The surface of the type VI secretion lipoprotein TssJ from Rhodobacterales that this minibinder covers is a patchwork of loops and strands, with a helix at one side. Exposed leucines and a proline lie among lysines and backbone groups available for hydrogen bonding.

The target sequence: MLAKLKLTGLSVIVAGVMAACTPSPTEVAMNVTASAGVNGGLPVKATIYYLNSTAKFNGADYASLTASPSAVLGADLVRKESVLLSPGQTKNVSAAFEGEGPAAIGVAVGFKAISTAKWRTTTSLVGGKVNTLTISLGANSVNISK

The starting binder, 65 residues long: DENYSEEEEEELREFFKEKTKVLLKRAPKTVEGRLKALEDNRPQYNEAEFKLLEEIVIKKIKELQ

The predicted pose of the binder on its target:
């Protein structure tokens, strides 16, 4: 096959080949569930960070991450979004990225007892696939399961 | 980071109203106890969010007096 194709009829072939050869999007479908006892029975904020790397996220303290996420995470941060949950509430969150997308997500949760809580966790994403995740918020902990 | 649409702000206000009900139900029923319950929540939020929570909590404290 010729390496260079003409624009007219071969544009249809090139467009078809590009469509067939384009990487599948990376999708993230998240079920975010707050237990009835979440945060000692208080409503809670969870923030989802879409990350190229987890090192800066795992090294941050909660206050700095919350006050200045772009400064703390730098180029690791692709996108962030927050989810507000009352005890017992479930919310679904989704995102899509062209191609490989971010390498991971990090979830940070604003527990009242932040100093004793498991307030953050991460999981890797599989590029070009639908990543189905459950984010579970307990009394003082956040967990991700696949 | 801190720019909220009208819809996002309304959702946050409703969230903070619900949180305020629980906080004040559990706090000592004095102005000092209620203000401490508010302050204990400062680390959970950025400055704009906390100012909104503070507005709602202080308004509710005044209504209860």
């Amino acid at each position: 096959m010729l390496a260079k194709l003409k624009l007219t009829g071969l544009s249809v072939i090139v467009a078809g080949v590009m469509a067939a050869c384009t990487p599948s999007p990376t999708e993230v479908a998240m079920n975010v569930t707050a237990s009835a006892g979440v945060n000692g029975g208080l409503p809670v904020k969870a923030t989802i960070y879409y990350l190229n790397s987890t090192a800066k996220f795992n090294g941050a303290d909660y206050a700095s991450l919350t006050a200045s996420p772009s400064a703390v995470l730098g180029a690791d941060l692709v996108r962030k979004e927050s989810v507000l949950l009352s005890p017992g509430q479930t919310k679904n969150v989704s995102a899509a990225f062209e191609g490989e997308g971010p390498a991971a997500i990090g979830v940070a949760v604003g527990f009242k007892a932040i100093s004793t809580a498991k307030w953050r966790t991460t999981t890797s994403l599989v590029g070009g696939k639908v990543n189905t995740l459950t984010i579970s918020l307990g009394a003082n902990s956040v967990n991700i399961s696949k | 980071d801190e720019n909220y649409s009208e819809e996002e702000e309304e959702e946050l206000r409703e969230f903070f109203k619900e949180k305020t009900k629980v906080l004040l139900k559990r706090a000592p029923k004095t102005v000092e106890g209620r203000l401490k319950a508010l302050e204990d929540n400062r680390p959970q939020y950025n400055e704009a969010e906390f100012k909104l929570l503070e507005e709602i909590v202080i308004k509710k404290i005044k209504e209860l007096q």

Every structure and outcome here comes from a computed picture of the interface, and none from an experiment.

At the start, the binder's first helix lays Glu11, Leu12 and Phe15 against the target's Leu84, with Glu11 also forming a salt bridge to target Lys91. From Phe15 to Arg26, the helix follows the target's Gly40 to Val44 stretch. Gln44 in the second helix meets target Tyr62 and Gly110 to Lys112, while Glu49 in the third pairs with target Lys45. Each round makes one or two swaps in the parent, the best binder so far, and is judged against it.

Round 1 puts valine in place of Phe15 and histidine in place of Arg26, and the variant is predicted to bind more weakly. The parent's ring lies across target Pro43, Val44 and Leu84, and its arginine hydrogen bonds to the backbone of target Gly40. The shorter replacements may not reach, but the variant cannot be placed reliably, and neither swap can be blamed alone.

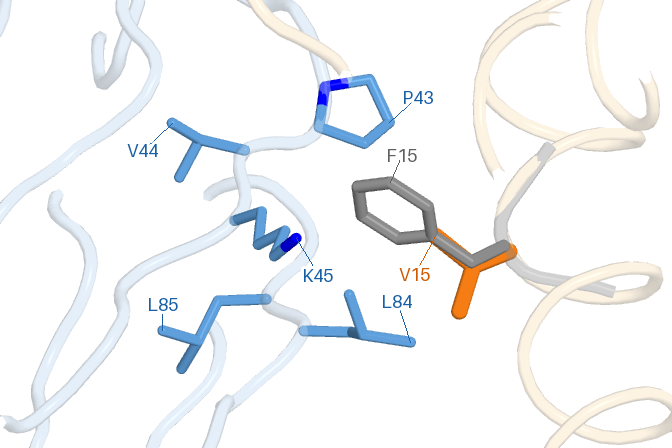
Valine (orange) in place of binder Phe15 (gray), overlaid on the parent's pose, with target Pro43, Val44 and Leu84 among the blue residues. Each close-up shows one of several predicted models, with close polar atoms joined by dashes; only those that persist from model to model count as bonds in the text.

In round 2, lysine in place of Leu12 has a negative predicted effect. The leucine rests against target Leu84, and a charged side chain is plausibly a poorer partner for that hydrocarbon surface, though where this variant sits is uncertain.

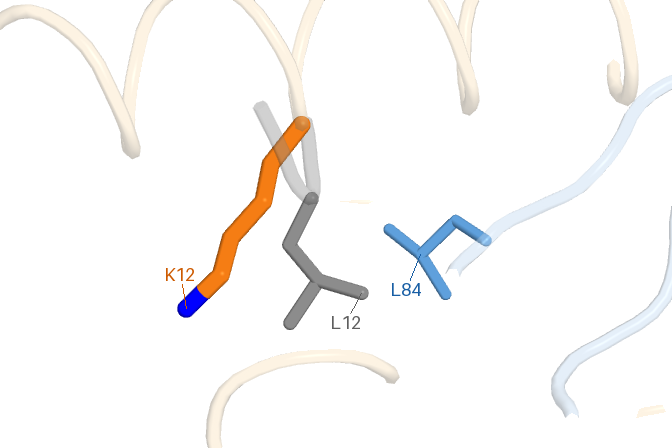
Lysine in place of binder Leu12, beside target Leu84.

Round 3 tries alanine in place of Glu11 with aspartate in place of Glu18, and predicted binding weakens. Alanine cannot keep the salt bridge to target Lys91, and aspartate has less reach toward target Pro43. Either might matter; there is no dependable new pose to consult.

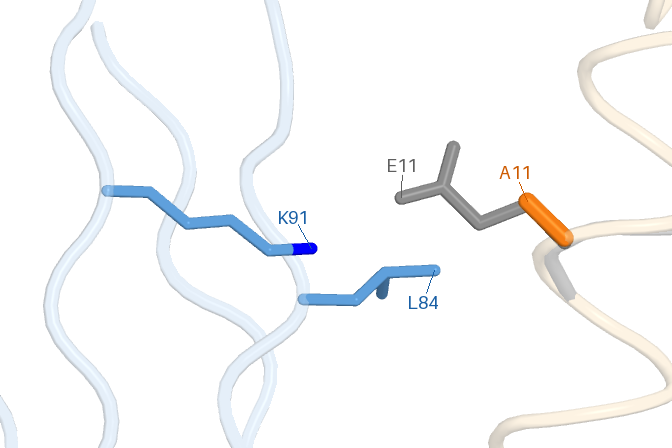
Alanine in place of binder Glu11, overlaid on the parent's pose near target Leu84 and Lys91.

With leucine in place of Phe15, the round 4 variant is predicted to bind more weakly. Its placement is unresolved, but this single swap suggests that being hydrophobic is not enough here. Spanning target Pro43, Val44 and Leu84 may take a broad, flat ring.

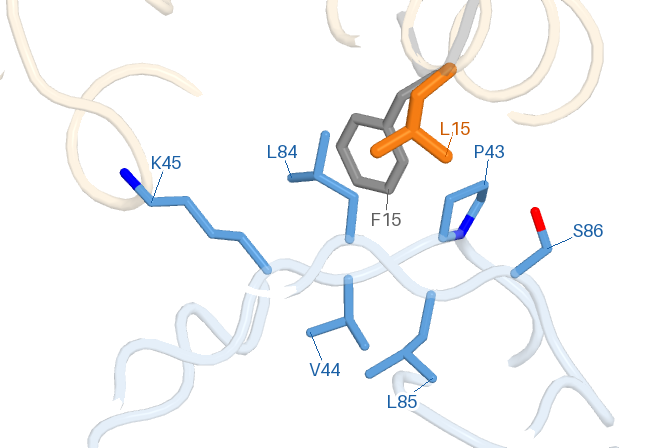
Leucine in place of binder Phe15, overlaid on the parent's pose near target Pro43, Val44 and Leu84.

Round 5 brings arginine in place of Glu11 and alanine in place of Val22, and the predicted effect is negative. Arginine would face a like charge in target Lys91, and alanine offers target Leu42 less surface than valine does. Both are inferences from the parent, since the variant finds no clear seat.

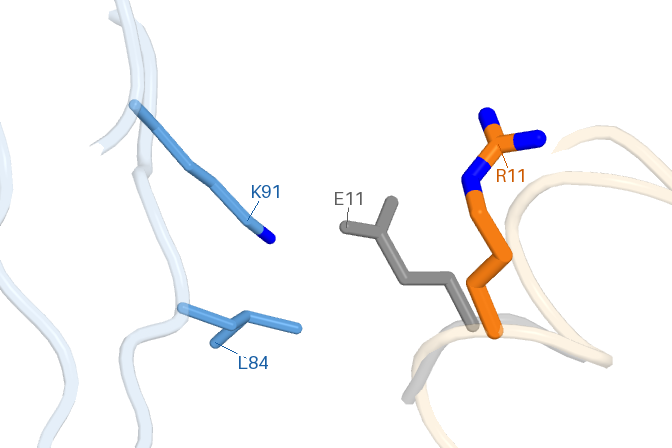
Arginine in place of binder Glu11, overlaid on the parent's pose beside target Leu84 and Lys91.

Arginine in place of Glu11 returns in round 6 with valine in place of Leu12, and binding is again predicted to be weaker. The pair alters two neighbours of target Leu84 and removes the acidic partner of target Lys91. The new contacts cannot be read with confidence, and the starting design remains the parent.

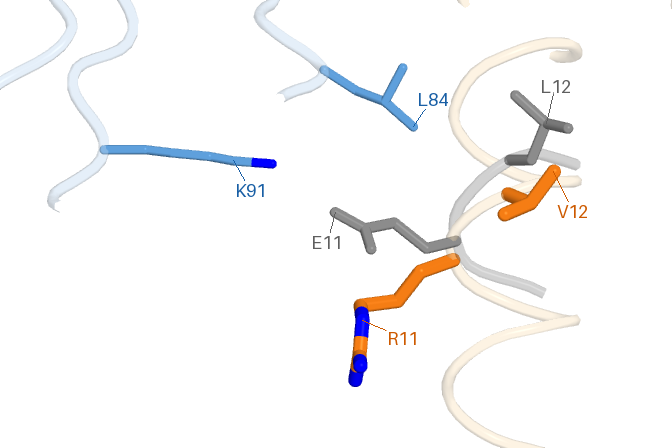
Arginine and valine in place of binder Glu11 and Leu12, overlaid on the parent's pose near target Leu84 and Lys91.

Round 7 puts phenylalanine in place of both Lys19 and Tyr45, and the variant is predicted to bind far more tightly. Lys19 touches target Pro43 and hydrogen bonds to its backbone; Phe19 gives up that bond but covers both Leu42 and Pro43. Binder position 45 only grazes target Thr66 with either ring, and binder Asn41 gains a contact with target Lys112. Burial of the exposed leucine and proline is an attractive explanation, although neither swap is tested alone. Both carry forward.

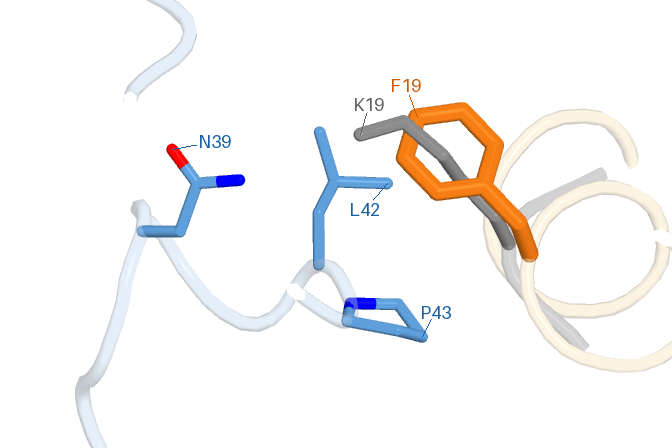
Phenylalanine in place of binder Lys19, with target Asn39, Leu42 and Pro43.

In round 8, proline in place of Glu49 has a strongly negative predicted effect. The salt bridge to target Lys45 goes, and proline makes no lasting contact. Binder Leu12 and Phe19 also let go of target Leu84 and Pro43, respectively. Besides removing the charge, proline may distort the third helix.

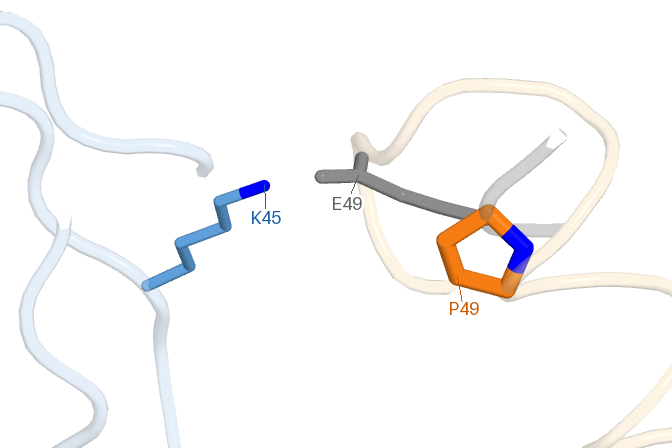
Proline in place of binder Glu49, beside target Lys45.

Round 9 combines glutamine in place of the binder's Pro43 with phenylalanine in place of Glu49, and predicted binding is far weaker. That proline only brushes target Tyr62, whereas the glutamate balances the charge of target Lys45. No trustworthy pose emerges, but the missing salt bridge is a suspect shared with round 8.

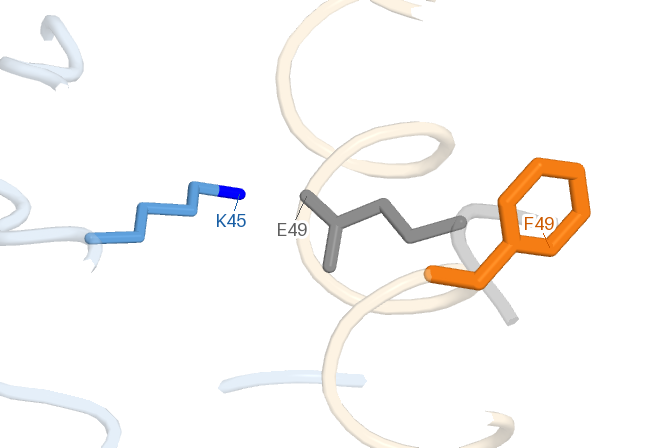
Phenylalanine in place of binder Glu49, overlaid on the parent's pose beside target Lys45.

With glutamate in place of Val22, the round 10 variant is predicted to bind more tightly and becomes the parent. Valine touches target Leu42 and Pro43, while glutamate keeps only Pro43, so the contacts do not explain the gain.

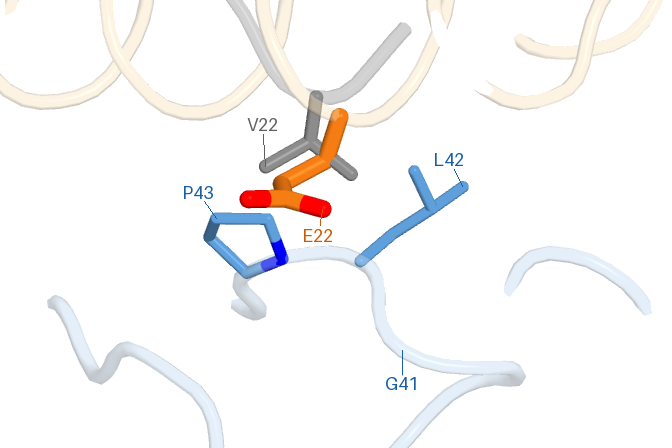
Glutamate in place of binder Val22, with target Gly41, Leu42 and Pro43.

Round 11 tries isoleucine in place of Glu22 and glutamine in place of Arg26, leaving predicted binding about unchanged. Ile22 and binder Leu23 pick up target Leu42. Gln26 keeps the hydrogen bond to the backbone of target Gly40 but loses the neighbouring Gly41. Gains and losses may cancel, and the parent stays.

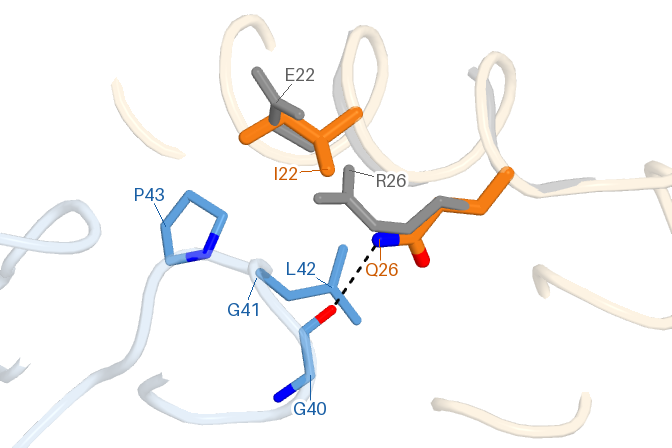
Isoleucine and glutamine in place of binder Glu22 and Arg26, along target Gly40 to Pro43.

For aspartate in place of Glu2 and serine in place of Asn41, in round 12, the predicted effect is negative. Neither acid at position 2 stays in touch with the target, while Ser41 loses the asparagine's contact with target Lys112.

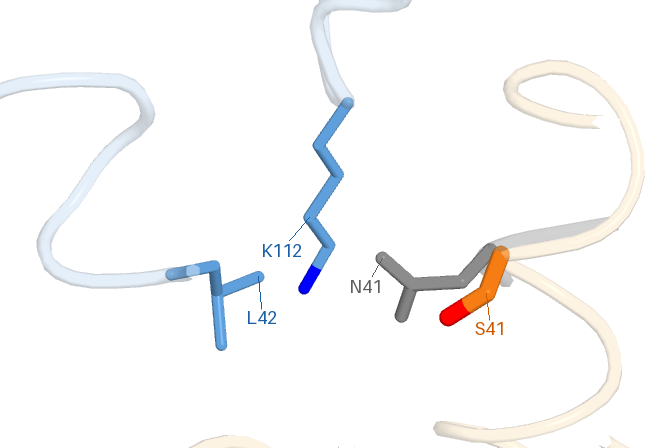
Serine in place of binder Asn41, with target Leu42 and Lys112.

Round 13 takes serine in place of Asn41 alone, and this too is predicted to bind more weakly, so that swap could account for round 12. Serine seems too short to reach target Lys112, and a new hydrogen bond from binder Glu18 to target Ser86 does not compensate.

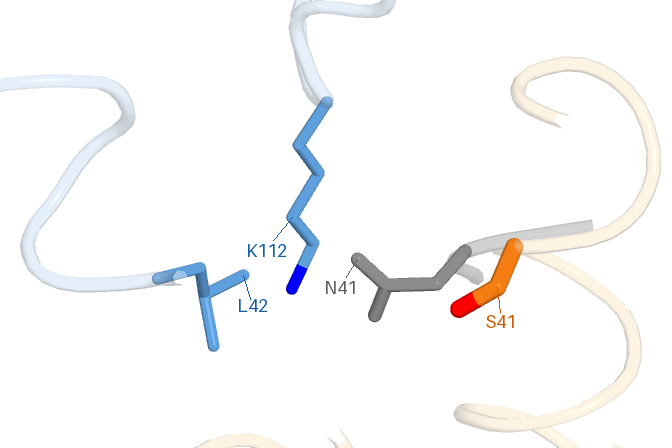
The single swap of serine in place of binder Asn41, near target Leu42 and Lys112.

Round 14 puts phenylalanine in place of Leu23 and methionine in place of Gln44, and the predicted effect is positive. Where Leu23 only skims target Leu42, Phe23 lies on both Leu42 and Pro43. Met44 keeps the backbone hydrogen bond to target Tyr62 and the contact with Gly110, but trades target Phe111 and Lys112 for Val44 and Lys45.

The binder also shifts. Its Phe15 leaves target Pro43 and gains Lys45, Ser82 and Val83, while its Glu11 releases target Leu84 and Lys91. Better nonpolar packing probably outweighs the lost salt bridge, though the credit cannot be divided between the swaps. Both enter the parent.

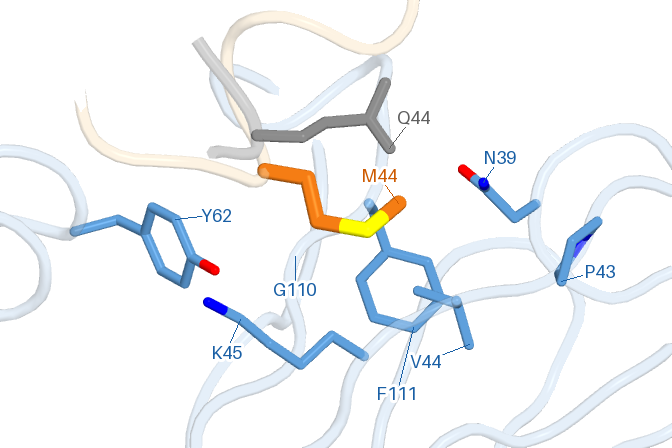
Methionine in place of binder Gln44, with target residues including Val44, Lys45, Tyr62 and Gly110.

In round 15, tyrosine in place of Phe19 and leucine in place of Phe23 weaken predicted binding. Tyr19 keeps target Pro43 but loses Leu84, and Leu23 makes only glancing contact with target Leu42 and Lys112. The binder moves, with Glu11 recovering its old partners and Phe15 losing its new ones. The two phenylalanines may together support the parent's placement.

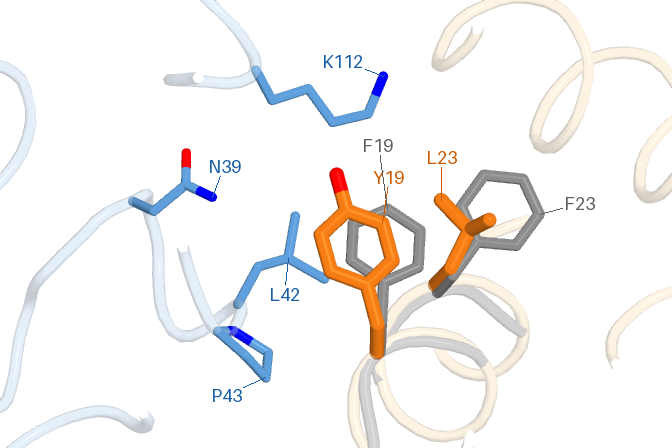
Tyrosine and leucine in place of binder Phe19 and Phe23, with the parent overlaid on the new pose, near target Asn39, Leu42, Pro43 and Lys112.

Valine in place of Met44, in round 16, has a negative predicted effect. The backbone bond to target Tyr62 and the contact with Gly110 survive, but target Val44 and Lys45 drop away. Binder Glu11 and Phe15 slip back toward their earlier contacts, suggesting that methionine's long, flexible side chain helps hold the newer pose.

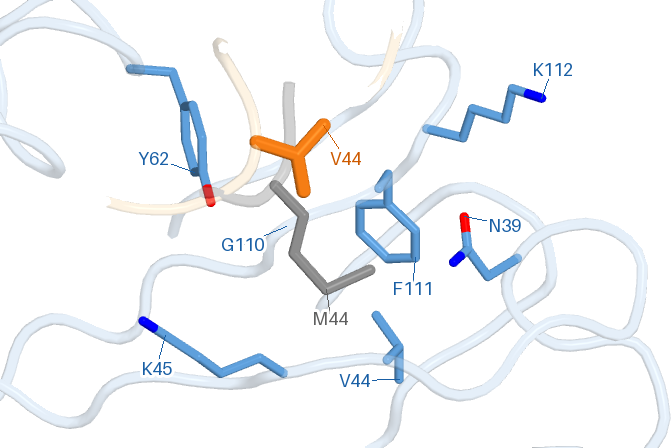
Valine in place of binder Met44, with target residues including Val44, Lys45, Tyr62 and Gly110.

Round 17 puts valine in place of Asn41, and the variant is predicted to bind far more weakly. In this parent, the asparagine hydrogen bonds to target Asn39 as well as touching Lys112. Valine keeps only the lysine contact, and the pose shifts, taking binder Phe15 off target Lys45, Ser82 and Val83. Read alongside serine, this suggests that the position needs both reach and a polar end.

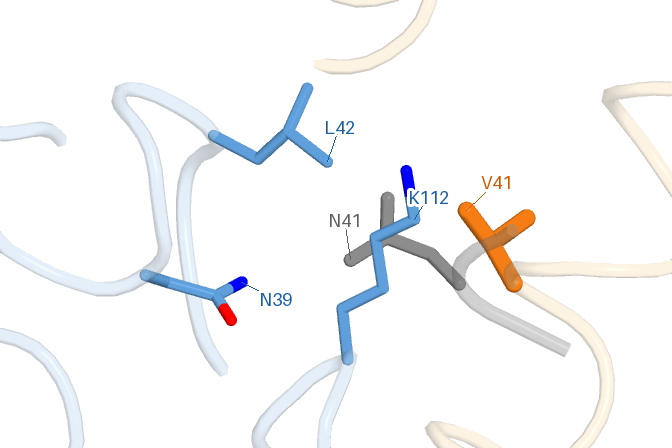
Valine in place of binder Asn41, with target Asn39, Leu42 and Lys112.

With aspartate in place of Phe15 and leucine in place of Arg26, round 18 gives weaker predicted binding. The ring's spread over target Lys45, Ser82, Val83 and Leu84 shrinks to a faint touch on Leu84. Leu26 keeps target Pro87 and adds Pro43, and binder Asp1 finds target Pro69 and Ser70, but binder Glu18 and Glu22 lose contacts. A small acid on a largely nonpolar patch is the likelier cause, though it is not tested alone.

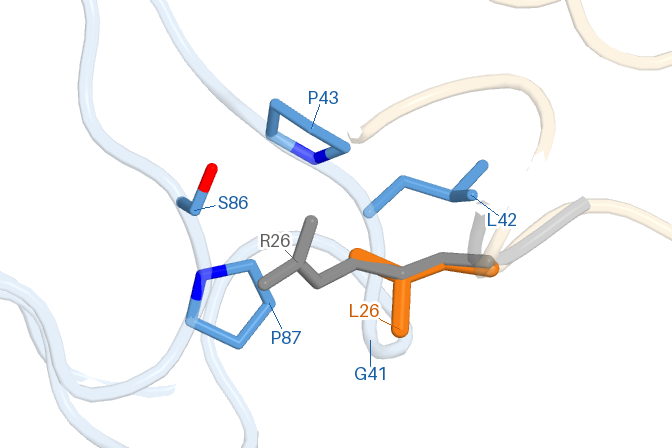
Leucine in place of binder Arg26, with target residues including Pro43, Ser86 and Pro87.

The best design is the one from round 14, predicted to bind far more tightly than the start. It carries phenylalanine in place of Lys19, Leu23 and Tyr45, glutamate in place of Val22, and methionine in place of Gln44, and its interface is modelled with confidence.

Its sequence: DENYSEEEEEELREFFKEFTKEFLKRAPKTVEGRLKALEDNRPMFNEAEFKLLEEIVIKKIKELQ

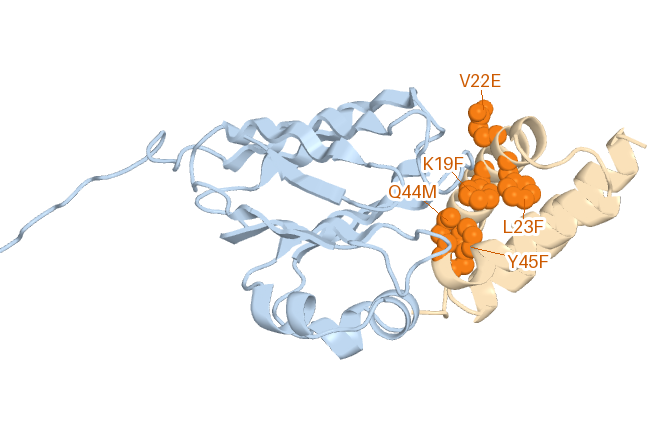
The whole final complex, with the target pale blue, the binder pale orange and side chains that differ from the start as orange spheres.

Against this target, the predictions favor an aromatic face on the binder's first helix: Phe15 over target Lys45 and Ser82 to Leu84, Phe19 across target Pro43 and Leu84, and Phe23 on target Leu42 and Pro43. Beside them, glutamate is preferred to valine at position 22, and in the final pose it hydrogen bonds to target Ser86. In the second helix, they favor an amide at 41 that reaches target Asn39 and Lys112, and a long nonpolar side chain at 44 for target Val44 and Lys45, with its backbone bonded to Tyr62. The third helix does best with an acid at 49 facing target Lys45.

The predictions argue against smaller side chains at binder position 15, serine or valine at 41, valine at 44, proline or loss of the acid at 49 and, at least in the starting pose, lysine at 12. Polar contacts need judging one by one: the best design does without the salt bridge to target Lys91, while both variants that remove the acid facing Lys45 are predicted to bind far more weakly.